The target is a histone-like protein from Bacillaceae.

Target sequence: MSEEETEFRPETTESEVDDNEELRLTRKATMTRFIKSFSKNENTRITSEAKEVLMGQLEQLTIILFRRAEELSREAQRLTIYPDDLEKAYEELMKPHVFIEEMVDKLDAQKLELREIARKSVLRHMED

Starting binder sequence: NDLGFSDEEIKEVLKEFPEEYLESNLEGHIASTEKIMEKNGLSEDSPIGNILSILKRFYRIFTQ

Computed backbone of the complex, before any changes:
């Protein structure tokens, strides 16, 4: 009597492939082909380390957007994520950046205006 | 300062907006950004953490 064939030994199963590749958003070669199609310079190169950085950034953004879209679907009492959920998640992620950029643009404009006023002021009549 | 502007310069720009708009947007953006950071384990040194720091600075200046 041998009940040997319980192939169910998950803890003893070694990763036959690199573990981090099983949970990646895409393959580096696929990502590289995609981004090269948008390069303005056909001679642009990207190092392996830079590819890994880009992959990690894309994975983080994907997770952030997915988790928020999932919350939005559940708030709507749905288990299915619709395109609007992802669009709203993207807007929520980007709105703080857009808001800050608008403030910085206003600050830059005011700084230029003040310099122009100072340049035109009566103080320009000092003999240098 | 990571924006290159003084608190006084920021205060003057904030005056160009309705107070209700600033309060609603700043509080909302801070809350949503904090939630994103918490749910995803993002550090204060992350790019999103930098956004939060700037939002909090604007809010502090707005409320003083």

All structures here are predicted, and every verdict on binding is computed from their interfaces rather than measured.

## Variant 1

What does L3V+F17R+I51V do to the starting binder?

Prediction: The effect is strongly negative, and the starting design remains the current lead. Binder loop residue Phe17 lies against target Met103 and Lys106. Arginine gives up that packing for a salt bridge to target Glu102 and puts its positive charge near Lys106. Binder Val3 and Val51 touch target Val104 and Ile100, respectively. Arg17 is a plausible culprit, though it is not tested alone.

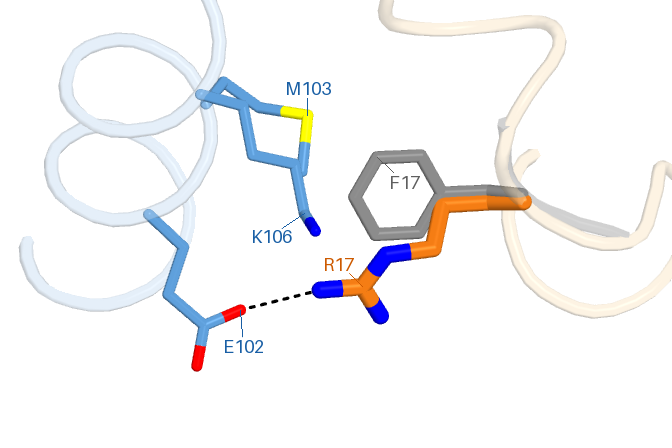
F17R beside target Glu102, Met103 and Lys106, with the old side chain gray, the new one orange and target residues blue. The close-ups each come from a single predicted structure, whose polar contacts are dashed; the text follows the consensus of the predictions, so the two can differ.

## Variant 2

How does I10V+E16D+I36F compare with the current lead?

Prediction: Affinity is far lower, and the binder cannot be placed reliably. In the lead, Ile10 meets target Leu107, Glu16 bonds with target Lys106 and Gln110, and Ile36 meets target Leu93. Shortening two side chains and enlarging the third may spoil the fit, but their effects cannot be separated.

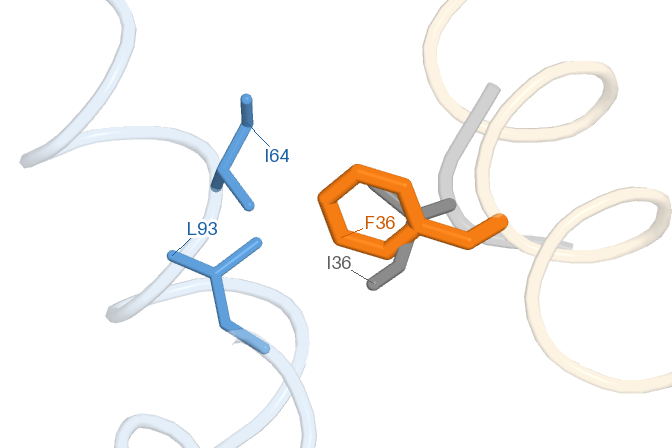
I36F with target Ile64 and Leu93.

## Variant 3

What follows from H29Y, in the binder's second helix?

Prediction: The complex is stabilized, and this variant becomes the current lead. Tyrosine keeps histidine's target partners, Lys95, Pro96 and Phe99, and its larger ring probably covers this mostly nonpolar patch better. Elsewhere, binder Val13 and Leu14 gain contact with target Met103, while binder Glu16 loses its hydrogen bond to target Gln110.

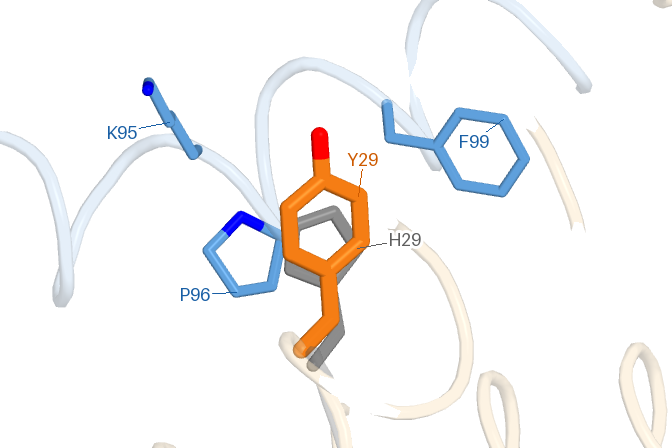
H29Y with target Lys95, Pro96 and Phe99.

## Variant 4

How does the new lead respond to L22N+L42F+I48V?

Prediction: The combination is highly deleterious. Binder Phe42 makes fuller contact with target Gln60 and Ile64, but Asn22 loses leucine's contact with target Phe99, and Val48 loses a faint one with target Ile64 and Leu93. Binder Phe17 also leaves target Phe99 and Met103. Lost hydrophobic packing may outweigh the gain, though no mutation is isolated.

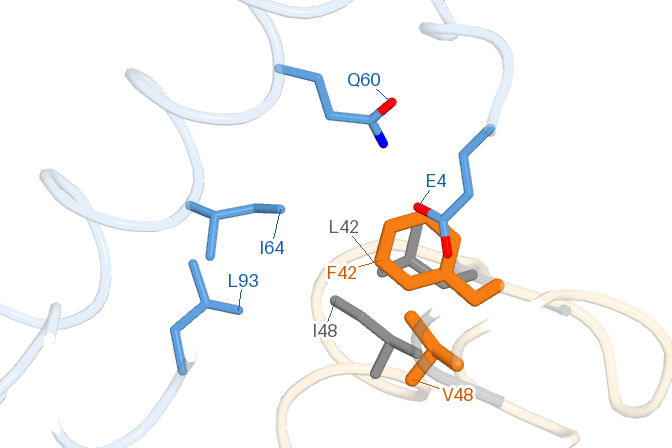
L42F and I48V with target residues including Gln60, Ile64 and Leu93.

## Variant 5

What is the effect of L3E+L55F+F58S?

Prediction: It is severely negative, leaving no trustworthy model of the complex. In the lead's third helix, Leu55 contacts target Pro96 and Ile100, and Phe58 covers target Phe99, Ile100 and Met103. Serine cannot replace that ring, and phenylalanine may crowd position 55. Binder Leu3 only grazes target Val104. The blame cannot be divided from this variant alone.

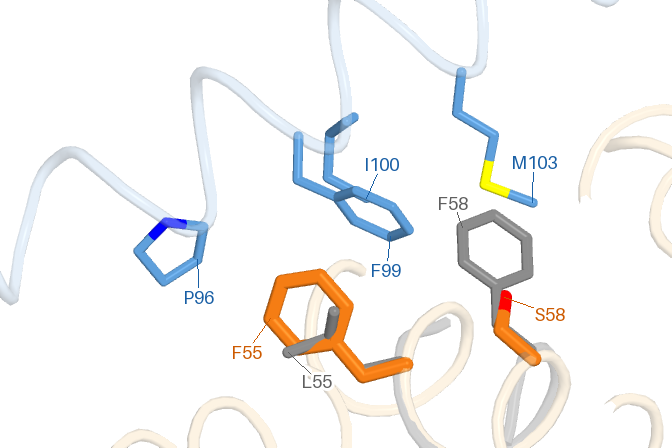
L55F and F58S with target Pro96, Phe99, Ile100 and Met103.

## Variant 6

Does T33Y, in the binder's second helix, change affinity?

Prediction: Affinity is about the same, so the lead stays. Threonine just brushes target Pro96, whereas tyrosine rests against Pro96 and Leu93 and hydrogen-bonds to the Leu93 backbone. Binder Leu55 meanwhile trades target Pro96 for Phe99. The contacts do not explain why the additions bring no gain.

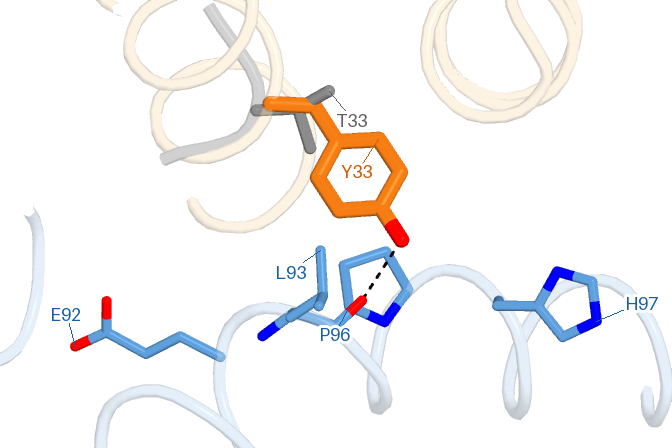
T33Y with target Glu92, Leu93, Pro96 and His97.

## Variant 7

What happens with P47F, in the binder's third helix?

Prediction: The mutation is neutral and is not kept. Proline has no consistent target partner, and phenylalanine only skims target His97, while binder Leu55 loses target Pro96. Position 47 seems too peripheral for a ring to matter.

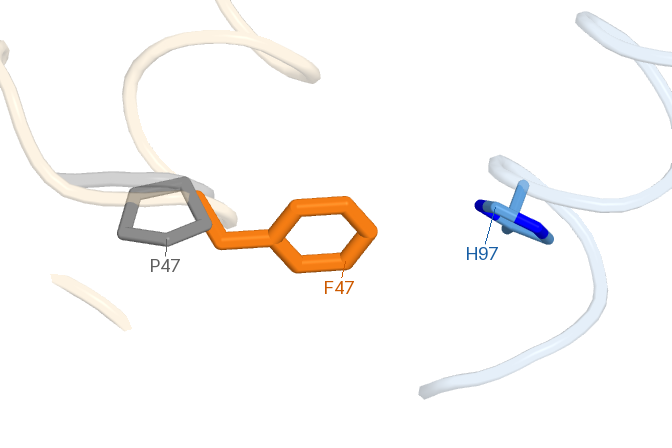
P47F with target His97.

## Variant 8

How does L22K fare in the binder's second helix?

Prediction: It destabilizes the complex. Leucine lies against target Phe99, but lysine finds no lasting partner. This echoes the contact lost with Asn22 and suggests that the position needs a nonpolar side chain to help cover the target's ring.

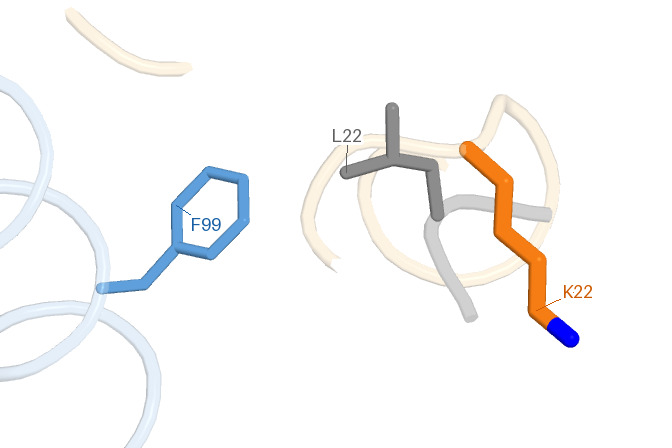
L22K with target Phe99.

## Variant 9

What does I36M+K39N+L55K do to the current lead?

Prediction: Affinity falls steeply, and no dependable binding arrangement emerges. Binder Ile36 normally meets target Ile64 and Leu93, and binder Lys39 forms a salt bridge with target Glu71 that asparagine cannot make. Lys55 would bring a charge against nonpolar target Pro96 and Ile100, a likely but unproven cause.

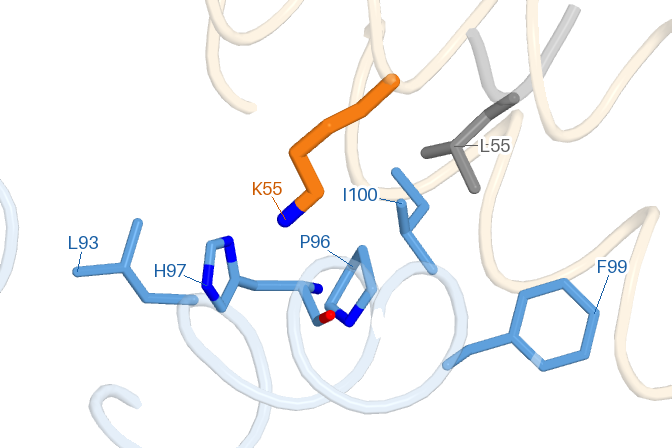
L55K, laid onto the earlier design's pose, with target Leu93, Pro96, His97, Phe99 and Ile100.

## Variant 10

What is the effect of L55F by itself?

Prediction: It is strongly deleterious, and the binder's placement becomes uncertain. Leucine's spot against target Pro96 and Ile100 apparently demands the right shape as well as hydrophobicity. This mutation alone could account for the result of variant 5, so the cost of F58S remains unknown.

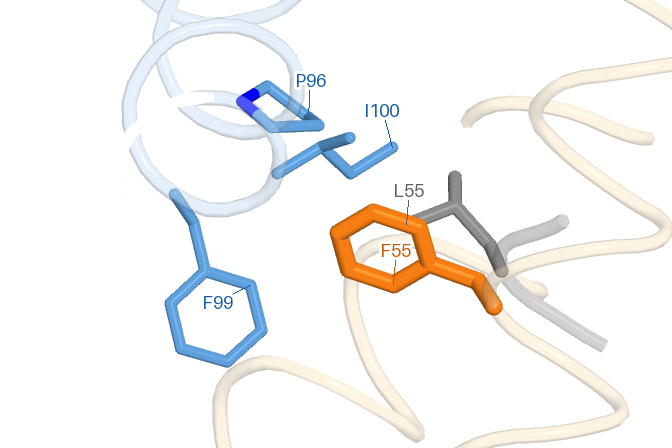
L55F with target Pro96, Phe99 and Ile100.

## Variant 11

How does N40H, in the binder's second helix, affect the complex?

Prediction: The effect is negative. Asparagine touches target Ile64 and hydrogen-bonds to target Arg67. Histidine contacts both, plus target Ile63, but loses the hydrogen bond, and binder Lys39 loses its backbone bond to Arg67 too. Those two bonds appear to be worth more than the added packing.

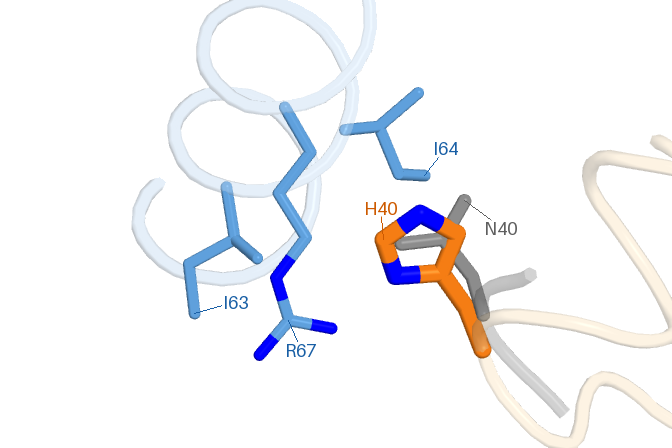
N40H with target Ile63, Ile64 and Arg67.

## Variant 12

What comes of Y29R?

Prediction: The complex is greatly destabilized, and its geometry is unreliable. Binder Tyr29 spans target Lys95, Pro96 and Phe99. A flexible, charged arginine probably covers that surface poorly and may be repelled by Lys95.

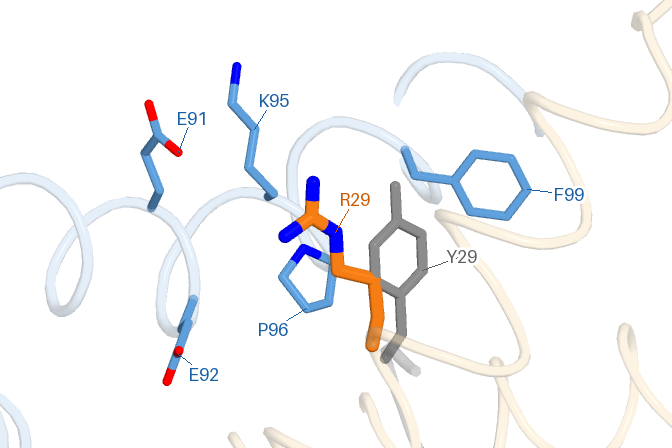
Y29R with target Glu91, Glu92, Lys95, Pro96 and Phe99.

## Variant 13

What does the charge reversal K39E do in the binder's second helix?

Prediction: Affinity is higher, making this the current lead. Glutamate keeps the backbone hydrogen bond to target Arg67 and exchanges lysine's salt bridge with target Glu71 for one with target Arg68. Although Glu71 is now a nearby like charge, the two arginines may make an acid the better match overall.

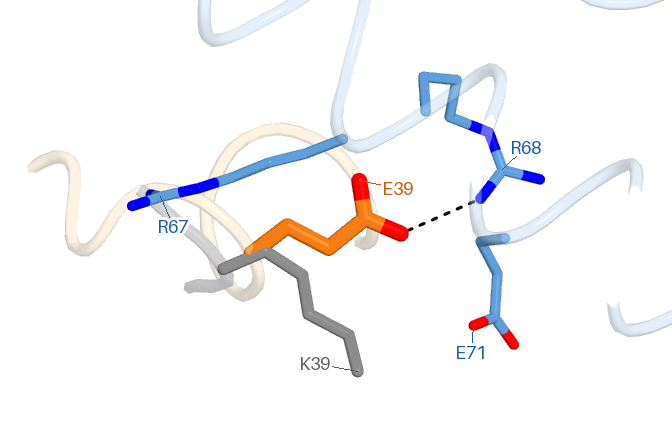
K39E with target Arg67, Arg68 and Glu71.

## Variant 14

How does F17Y+T33Y+I51D compare with that lead?

Prediction: The combination is beneficial, and all three mutations enter the current lead. Binder Tyr17 retains phenylalanine's contacts with target Phe99, Glu102, Met103 and Lys106 and adds a hydrogen bond to Glu102. Binder Tyr33 again meets target Leu93 and Pro96, bonding to the Leu93 backbone. Binder Asp51 still touches target Ile100 and gains a hydrogen bond to target His97.

Elsewhere, binder Lys35 pairs with target Glu71, while binder Glu39 loses its bridge to target Arg68. Adding hydrogen bonds while preserving packing may explain the gain, but no single mutation can be credited, and T33Y alone is neutral in an earlier lead.

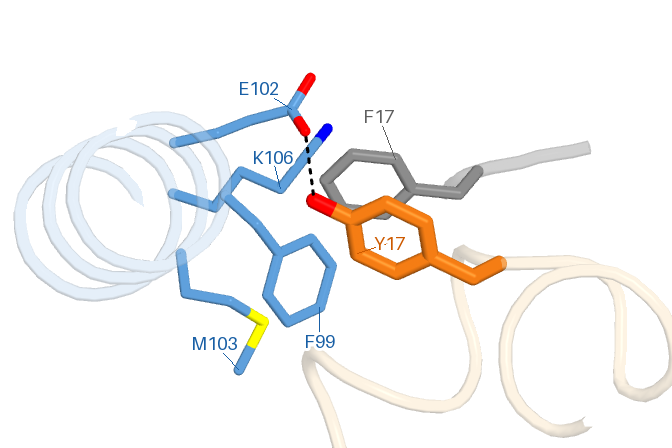
F17Y with target Phe99, Glu102, Met103 and Lys106.

## Variant 15

What is the effect of I36W, in the binder's second helix?

Prediction: Affinity is lower. Isoleucine here touches only target Ile64, while tryptophan also reaches target Arg68 and Leu93. However, binder Glu39 loses its backbone hydrogen bond to target Arg67. As with N40H, extra bulk may disturb the bonding around this arginine.

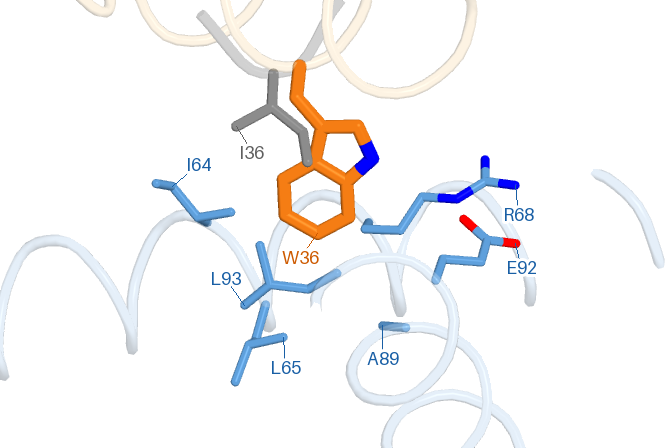
I36W with target residues including Ile64, Arg68 and Leu93.

## Variant 16

How does L22M affect the current lead?

Prediction: There is no appreciable effect, and leucine stays. Unlike asparagine or lysine, methionine preserves the contact with target Phe99, consistent with a need for nonpolar character. Binder Tyr17 loses its hydrogen bond to target Glu102, suggesting that this bond is not essential.

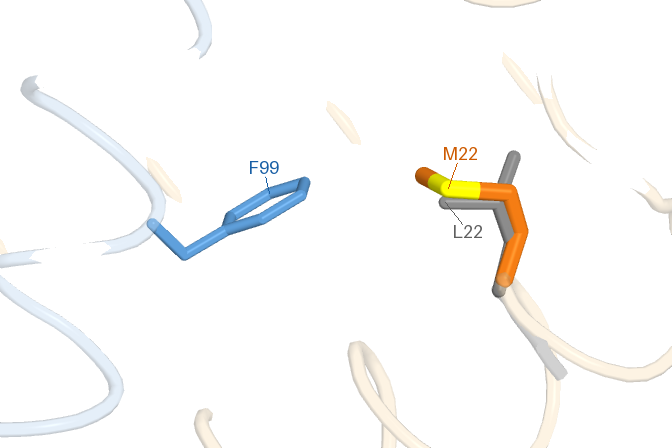
L22M with target Phe99.

## Variant 17

What happens with L14M, in the binder's first helix?

Prediction: Affinity is essentially unchanged, so the lead stands. Both side chains rest against target Met103, which seems to accept either hydrophobic partner. Binder Tyr21 loses contact with target Phe99 at no evident cost.

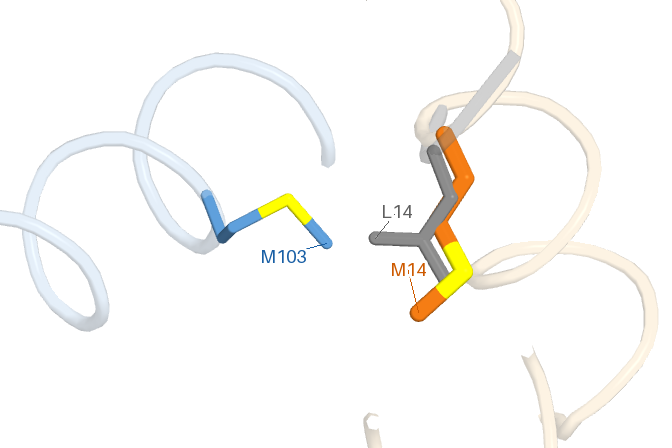
L14M with target Met103.

## Variant 18

What does L42K do in the loop after the binder's second helix?

Prediction: It is neutral and is not carried forward. Lysine replaces leucine's packing against target Gln60 with a hydrogen bond, and binder Lys35 switches its salt bridge from target Glu71 to Glu75. With a polar partner at the interface's edge, either chemistry appears acceptable.

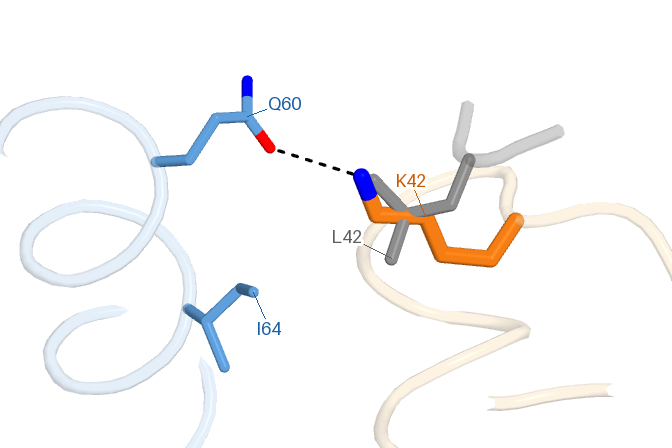
L42K with target Gln60 and Ile64.

## Variant 19

How does Y29V compare with the current lead?

Prediction: It sharply destabilizes the complex. Valine retains target Pro96 but no longer reaches target Lys95 or Phe99. Together with the histidine and arginine results, this suggests that binder position 29 needs a broad aromatic ring, for which neither length nor hydrophobicity alone substitutes.

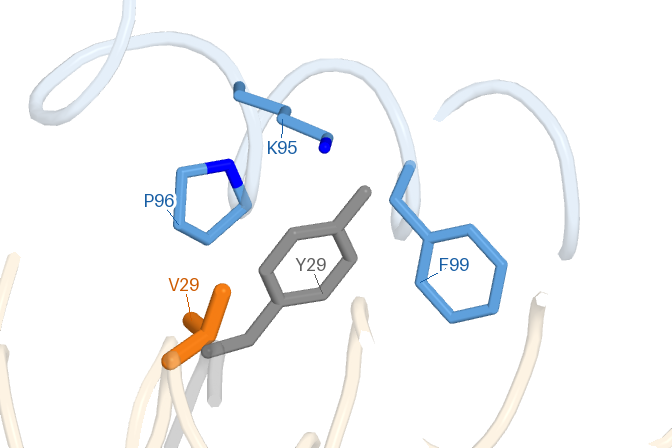
Y29V with target Lys95, Pro96 and Phe99.

## The resulting design

Variant 14 is the best design overall, carrying F17Y+H29Y+T33Y+K39E+I51D. Its predicted affinity is far higher than the starting binder's, and its interface is modelled with confidence.

Final binder sequence: NDLGFSDEEIKEVLKEYPEEYLESNLEGYIASYEKIMEENGLSEDSPIGNDLSILKRFYRIFTQ

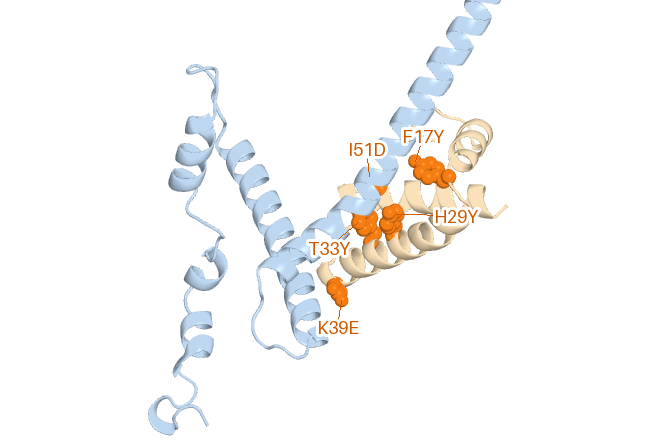
The final complex, with the target pale blue, the binder pale orange and side chains that differ from the start as orange spheres.

## What this target wants

The predictions favor close, well-shaped cover of the target's helical surface at Pro96, Phe99, Ile100 and Met103. On the binder, that means tyrosine at 29, leucine at 55 and leucine or methionine at 14 and 22. Binder Tyr17, Tyr21, Leu26, Ile54 and Phe58 complete the cover, while Phe5, Ile10 and Val13 extend it to target Leu107, though none of these is tested individually.

Around target Ile64, Arg67 and Arg68, the predictions favor binder Ile36, Glu39 and Asn40, with both hydrogen bonds to Arg67 intact. Binder Tyr17, Tyr33 and Asp51 add polar contacts and are favored as a set, while positions 42 and 47 show some tolerance.

The computed results argue against a small or positively charged side chain at binder position 29, lysine at 22, phenylalanine at 55, and extra bulk at 36 or 40, where more contact comes at the expense of bonds to target Arg67.